Biochemist: The target is a YhcN/YlaJ family sporulation lipoprotein from Bacillaceae.

Target sequence: MSTRQCQNNNVDNNNQTRLEVADKVADRIAELNEVDTANVIVTNRNAYVAVVLKNEANGEVTDRLKKKISDQVKATDKDIRNVHVSSDPDFVNRMEGYGNRINEGSTRNGLFEDFTETVKRVFPNNR

Starting minibinder: MSEEEIEELEEELRELMRMLRQLDEAFEEMEENFERQMKKIKGNPKRRKRVVKMYNSFTEMFRMFRSDILEEIREVEERLERARKELESS

Modelled complex:
Amino acid sequence: MSTRQCQNNNVDNNNQTRLEVADKVADRIAELNEVDTANVIVTNRNAYVAVVLKNEANGEVTDRLKKKISDQVKATDKDIRNVHVSSDPDFVNRMEGYGNRINEGSTRNGLFEDFTETVKRVFPNNR
Amino acid sequence: MSEEEIEELEEELRELMRMLRQLDEAFEEMEENFERQMKKIKGNPKRRKRVVKMYNSFTEMFRMFRSDILEEIREVEERLERARKELESS
């Protein structure tokens, strides 16, 4: 169901446009001076952006860079309300496996499952 | 055909509701584990700062996943309502 972005008769055009938007946004983000590579997954209202930073500062994305990325995403796709930006290695690795070409419910579900596995590794239950 | 669509939508709705419960449970577990971990690293300010940042980032992702699931639930419910009305009309 998540592959159906709109109930009105624009579904096929919207899906193609959203896939093109994700690729276009990823390319633009990768052009930023601070960014080596980027992977983007877009849902109905959210974008999940993984970035690899050039300087190997093991960096956290600065608030300024997050804002710049978020603004570019929202300028490209006005339906996006929330943008998550992270350079965390586990997140980056998972997003690279999915690539930019996926905007489907199965991809969201897979990302959710991989995300919860990552969370359990970072915050383990040591009872 | 309309009855088959209703059954498919109902199954999809149940799956989405299960995912929502799993997400909420995972978030609650993360919160508990985060508090436990913060107690263990009380004397290490650098590590505490990194753990808080990861926790905030994961919290943001939980909220975004939740909003995605809720939006899909709303869409399925609207389609289900329409399908049920069409069946009543026949």

All structures and changes in binding here are predictions, not measurements.

What does p.Glu8Arg do in the binder's first helix?

Structural biologist: Glu8 has no lasting target contact. The mutation is predicted to be advantageous, so this candidate becomes the parent, the design that further mutations build on. Arg8 only grazes target Asn14, so the benefit may be indirect: binder Glu71 gains a salt bridge to target Arg81.

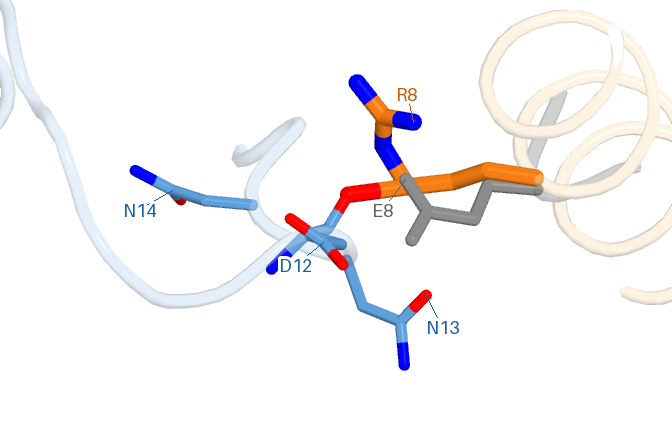
Binder p.Glu8Arg near target Asn14, with the old side chain overlaid in gray, the new one orange and target residues blue. The close-ups each come from a single predicted structure, whose polar contacts are dashed; the text follows the consensus of the predictions, so the two can differ.

Biochemist: And p.Gln37Arg, in the same helix?

Structural biologist: Gln37 brushes target Val122 and Phe123. Arginine is predicted to be damaging, and the parent stays. It hydrogen-bonds to the Val122 backbone and rests against Phe123, contacts that don't explain the setback.

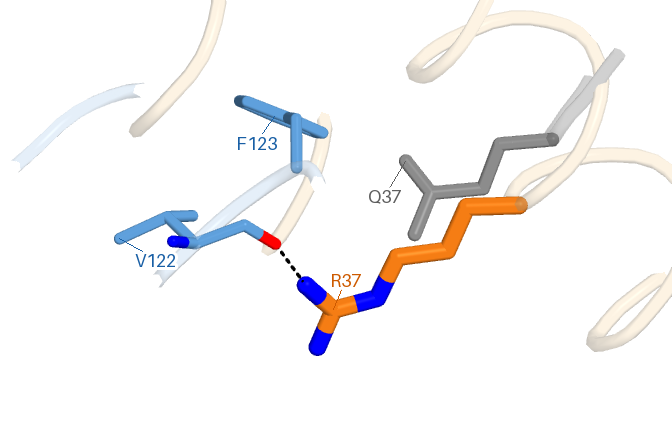
Binder p.Gln37Arg beside target Val122 and Phe123.

Biochemist: What about p.Met61Ile, in the second helix?

Structural biologist: Met61 lies against target Phe91, Arg94, Tyr98 and Phe115. This mutation is predicted to be advantageous and is kept. Isoleucine retains those contacts except Tyr98; its compact, less flexible side chain may suit this largely aromatic patch.

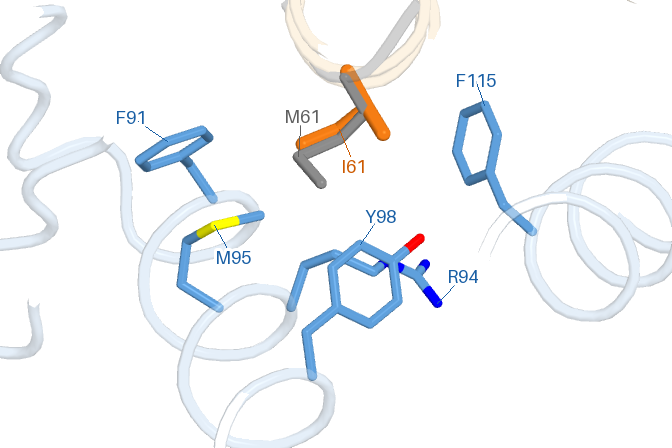
Binder p.Met61Ile among target Phe91, Arg94, Tyr98 and Phe115.

Biochemist: How does p.Ile61Tyr compare?

Structural biologist: Ile61 meets target Phe91, Arg94 and Phe115. Tyrosine is predicted to be severely damaging, so isoleucine stays. No reliable binding arrangement emerges, perhaps because the ring is too bulky for the site.

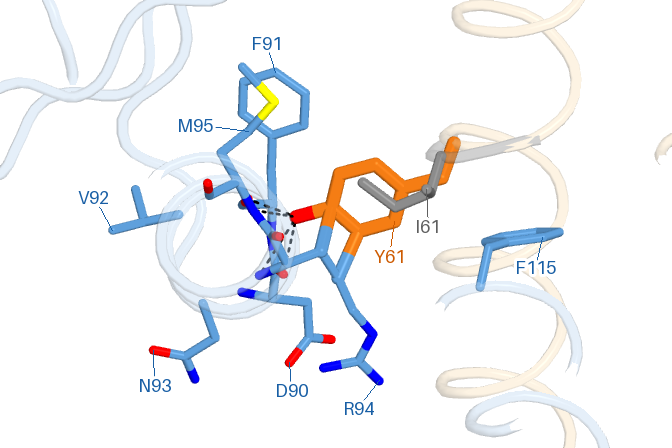
Binder p.Ile61Tyr with target Phe91, Arg94 and Phe115.

Biochemist: What happens with p.Gln37Ala and p.Ser57His, one in each helix?

Structural biologist: In this parent, Gln37 leans on target Phe123, while Ser57 skims target Asp88, Asp90 and Phe91. The pair is predicted to be highly damaging and is dropped. His57 presses against Phe91, but Ala37 hardly reaches Phe123. The binder shifts and its Asn33 loses contacts along the target's Phe123 loop, a plausible cost that could stem from either mutation.

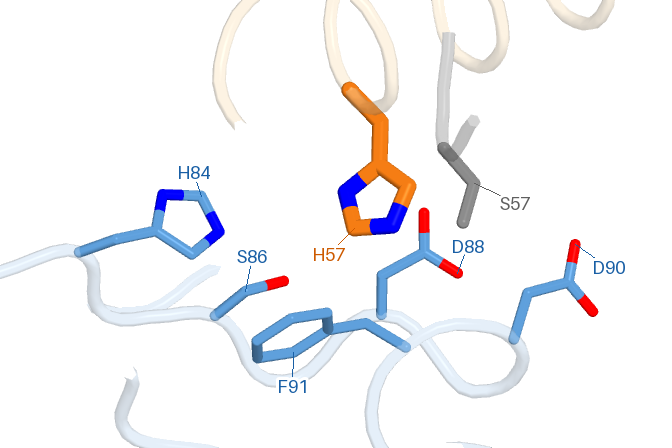
Binder p.Ser57His near target Asp88, Asp90 and Phe91.

Biochemist: And p.Met54Ala with p.Glu72Asp, both in the second helix?

Structural biologist: Met54 touches target Phe123; Glu72 hydrogen-bonds to target Thr17 and forms a salt bridge with target Arg108. Predicted to be advantageous, both mutations enter the parent. Ala54 still touches Phe123, and Asp72 keeps the bridge while bonding to target Asn44. The shorter acid may fit this polar patch better, though neither mutation's effect is isolated.

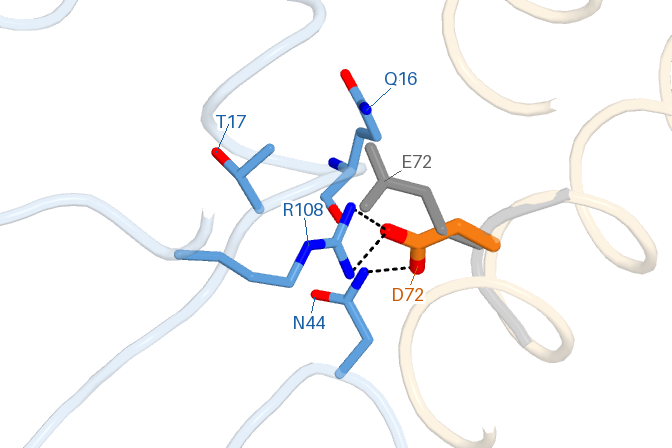
Binder p.Glu72Asp with target Thr17, Asn44 and Arg108.

Biochemist: What does p.Phe58Leu do in that helix?

Structural biologist: Phe58 nestles among target Phe115, Val119, Val122 and Phe123. The swap is predicted to be damaging, so phenylalanine remains. Leucine reaches the same residues but probably fills this hydrophobic surface less fully, and binder Phe62 loses contact with target Phe112 and Val119.

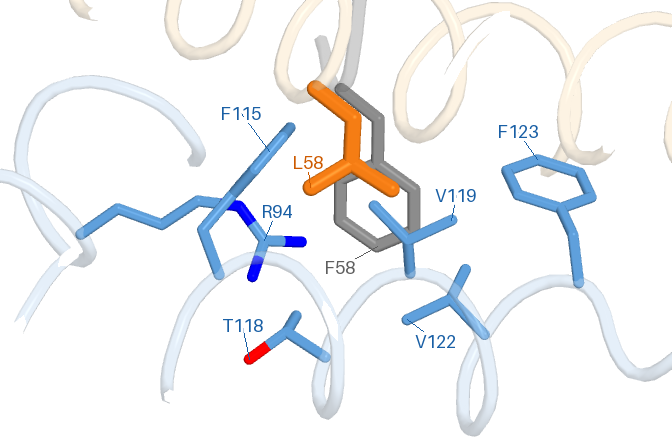
Binder p.Phe58Leu among target Phe115, Val119, Val122 and Phe123.

Biochemist: How about p.Asp72Ser?

Structural biologist: Asp72 engages target Asn44 and Arg108. Serine is predicted to be strongly damaging and isn't adopted. It hydrogen-bonds to target Thr17 and Arg108 but cannot form a salt bridge, suggesting that negative charge matters here.

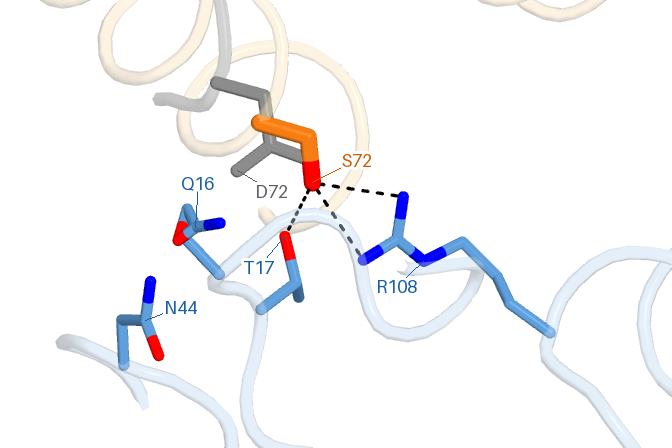
Binder p.Asp72Ser near target Thr17, Asn44 and Arg108.

Biochemist: Suppose a candidate combines p.Leu23Val and p.Arg36Tyr in the first helix with p.Glu75Asp in the second?

Structural biologist: Leu23 touches target Phe112, Arg36 contacts target Arg127, and Glu75 pairs with target Arg45. The combination is predicted to be advantageous and carries forward. Val23 keeps its partner, Tyr36 lies against target Asn126, and Asp75 forms salt bridges to target Arg45 and Arg81. Separating two arginines and adding a charge pair could both help, but the credit can't be divided.

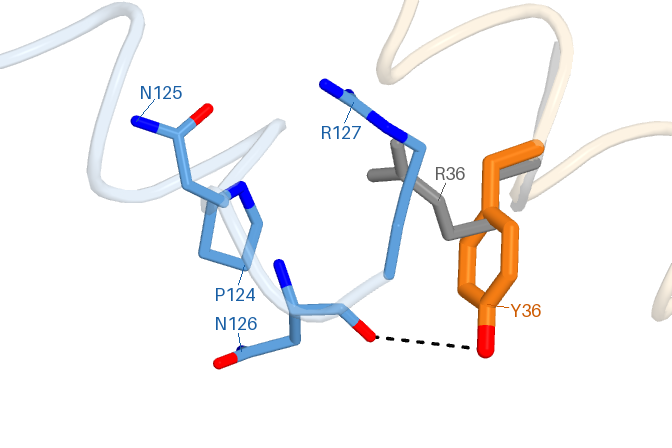
Binder p.Arg36Tyr beside target Asn126 and Arg127.

Biochemist: What of p.Asn33Met in the first helix, with p.Glu71Leu and p.Asp75Trp in the second?

Structural biologist: Asn33 hydrogen-bonds to the target's Phe123 backbone and Asn125. Glu71 and Asp75 both pair with target Arg81, and Asp75 also with target Arg45. Together the mutations are predicted to be very damaging, and the parent stands. Met33 lies along the target loop, Leu71 makes only glancing contacts, and Trp75 rests on Arg45. The lost salt bridges or hydrogen bonds may be responsible.

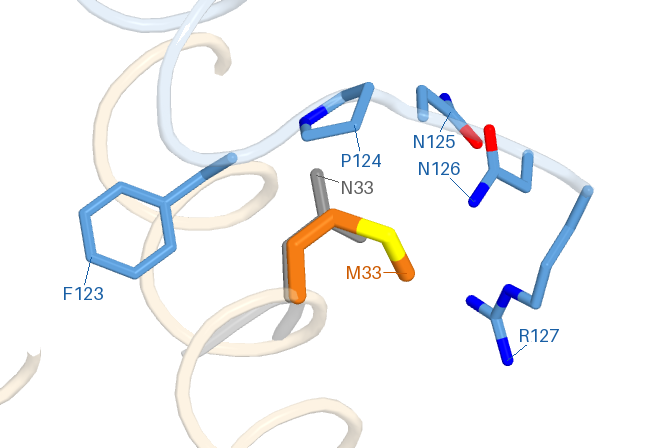
Binder p.Asn33Met along target Phe123 through Arg127.

Biochemist: And p.Val23Tyr with p.Tyr36Arg?

Structural biologist: Val23 contacts target Phe112, and Tyr36 target Asn126. These are predicted to be tolerated, with little net change, so the parent is retained. Tyr23 still meets Phe112, while Arg36 bonds to target Asn125 near the like-charged target Arg127. Both positions may be permissive, or the effects may cancel.

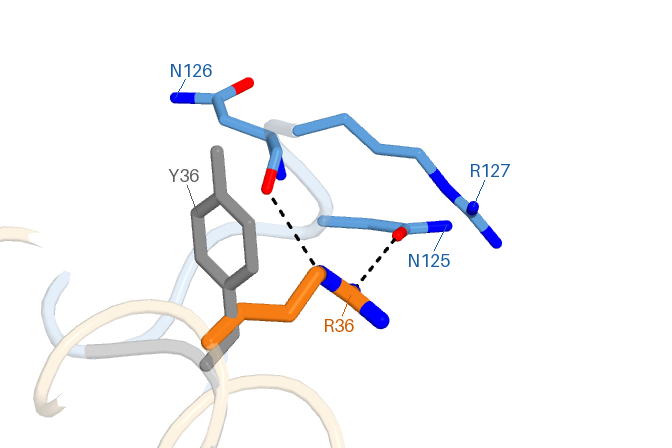
Binder p.Tyr36Arg near target Asn125, Asn126 and Arg127.

Biochemist: What follows from p.Asn33Gln plus the second-helix mutations p.Phe65His and p.Arg74Asp?

Structural biologist: Asn33 holds the target's Phe123 loop, Phe65 sits among target Tyr98, Arg108, Leu111, Phe112 and Phe115, and Arg74 adjoins target Arg81. The set is predicted to be severely damaging and is discarded. There is no dependable model of the complex. Polar histidine in a mostly hydrophobic site is a plausible cause, though the other mutations may contribute.

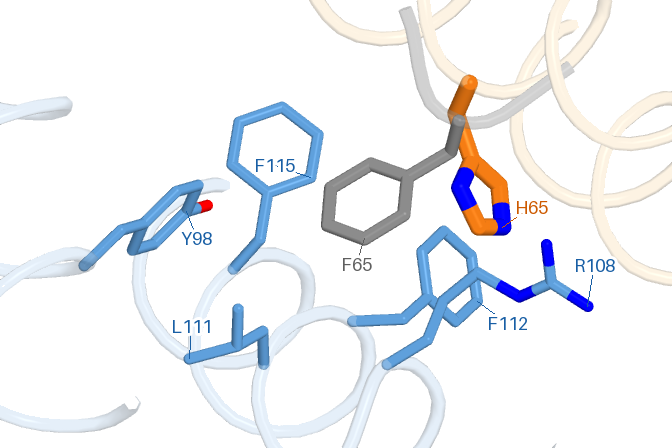
Binder p.Phe65His overlaid on the parent's pose, with target Tyr98, Leu111, Phe112 and Phe115.

Biochemist: How do p.Glu32Asp and p.Ile61Ala fare?

Structural biologist: Glu32, in the first helix, has no stable target partner; Ile61 contacts target Phe91, Arg94 and Phe115. A strongly damaging effect is predicted, and neither is kept. The binder's placement becomes uncertain, possibly because alanine leaves the aromatic patch underfilled, although its effect isn't isolated.

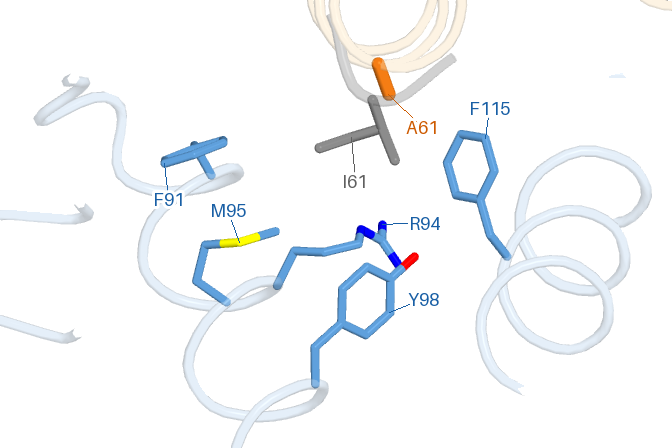
Binder p.Ile61Ala overlaid on the parent's pose, with target Phe91, Arg94 and Phe115.

Biochemist: What about p.Asn33Thr, p.Met64Tyr and p.Asp72Ser?

Structural biologist: Met64, in the second helix, touches target Tyr48, Phe91 and Met95. Asn33 bonds to the target's Phe123 loop, and Asp72 to target Asn44 and Arg108. This combination is predicted to be highly damaging, leaving the parent unchanged. Its contacts can't be assigned reliably. Since p.Asp72Ser was very costly alone, the result says little about the other two.

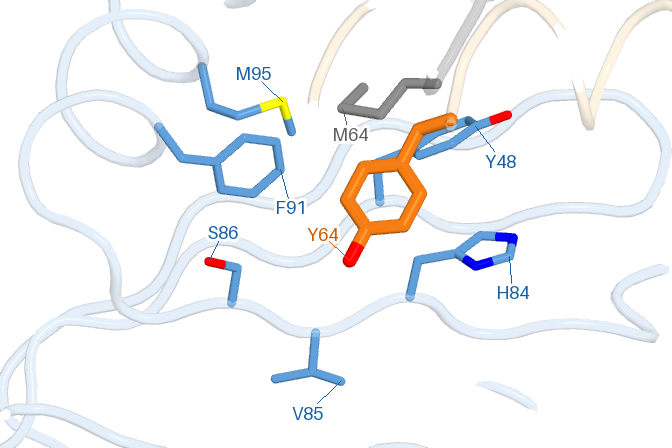
Binder p.Met64Tyr with target Tyr48, Phe91 and Met95.

Biochemist: And p.Asn33Met alone?

Structural biologist: Asn33 lies along target Phe123, Pro124 and Asn125. Methionine is predicted to be tolerated, without a clear gain, so asparagine stays. The packing survives without the hydrogen bonds, which suggests that the earlier candidate containing Met33 suffered mainly from replacing binder Glu71, Asp75 or both.

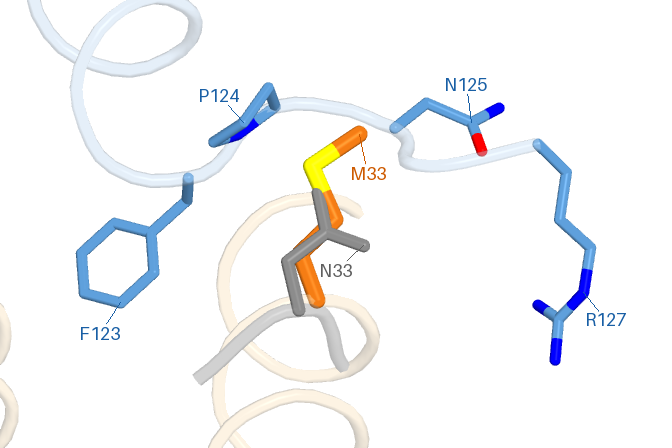
Binder p.Asn33Met beside target Phe123, Pro124 and Asn125.

Biochemist: What does p.Met19Asn do in the first helix?

Structural biologist: Met19 only skims target Arg108 and Asn109. The mutation is predicted to be tolerated, making little difference, and isn't carried forward. Asn19 just brushes Asn109, so there is probably little contact to lose.

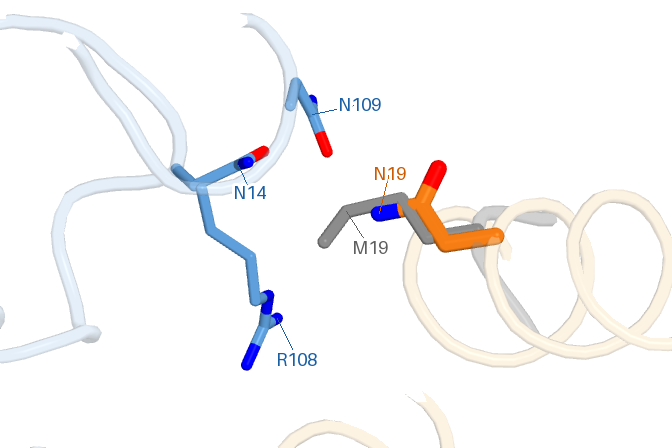
Binder p.Met19Asn near target Arg108 and Asn109.

Biochemist: Which design comes out best overall?

Structural biologist: The current parent, carrying p.Glu8Arg, p.Leu23Val, p.Arg36Tyr, p.Met54Ala, p.Met61Ile, p.Glu72Asp and p.Glu75Asp. Together they are predicted to be highly advantageous over the start, with a confidently modelled interface.

Its sequence: MSEEEIERLEEELRELMRMLRQVDEAFEEMEENFEYQMKKIKGNPKRRKRVVKAYNSFTEIFRMFRSDILEDIRDVEERLERARKELESS

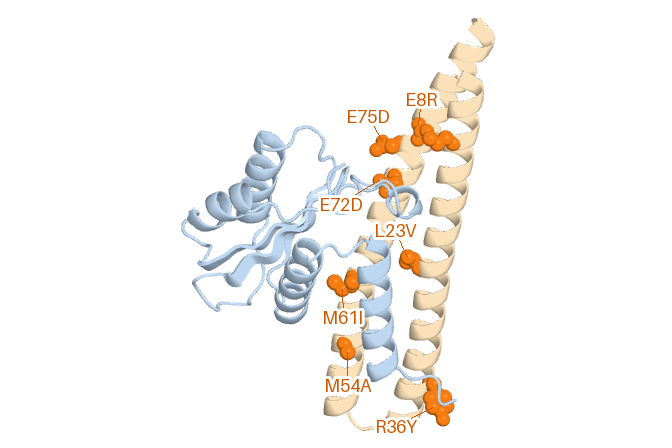
The final complex, with the target pale blue, the binder pale orange and side chains differing from the start as orange spheres.

Biochemist: So what does this target want from a binder?

Structural biologist: The predictions favor a hydrophobic face on the binder's second helix: aromatic Phe58 against target Phe115, Val119 and Phe123, medium-sized Ile61 against target Phe91, and probably Met64 and Phe65 alongside. They also favor binder acids facing target arginines, most clearly Asp72 with Arg108, and probably Glu71 and Asp75 near Arg45 and Arg81. Binder positions 19 and 33, and perhaps 23 and 36, allow some variation. The changes to avoid are arginine at 37, leucine at 58, tyrosine or probably alanine at 61, and losing the negative charge at 72.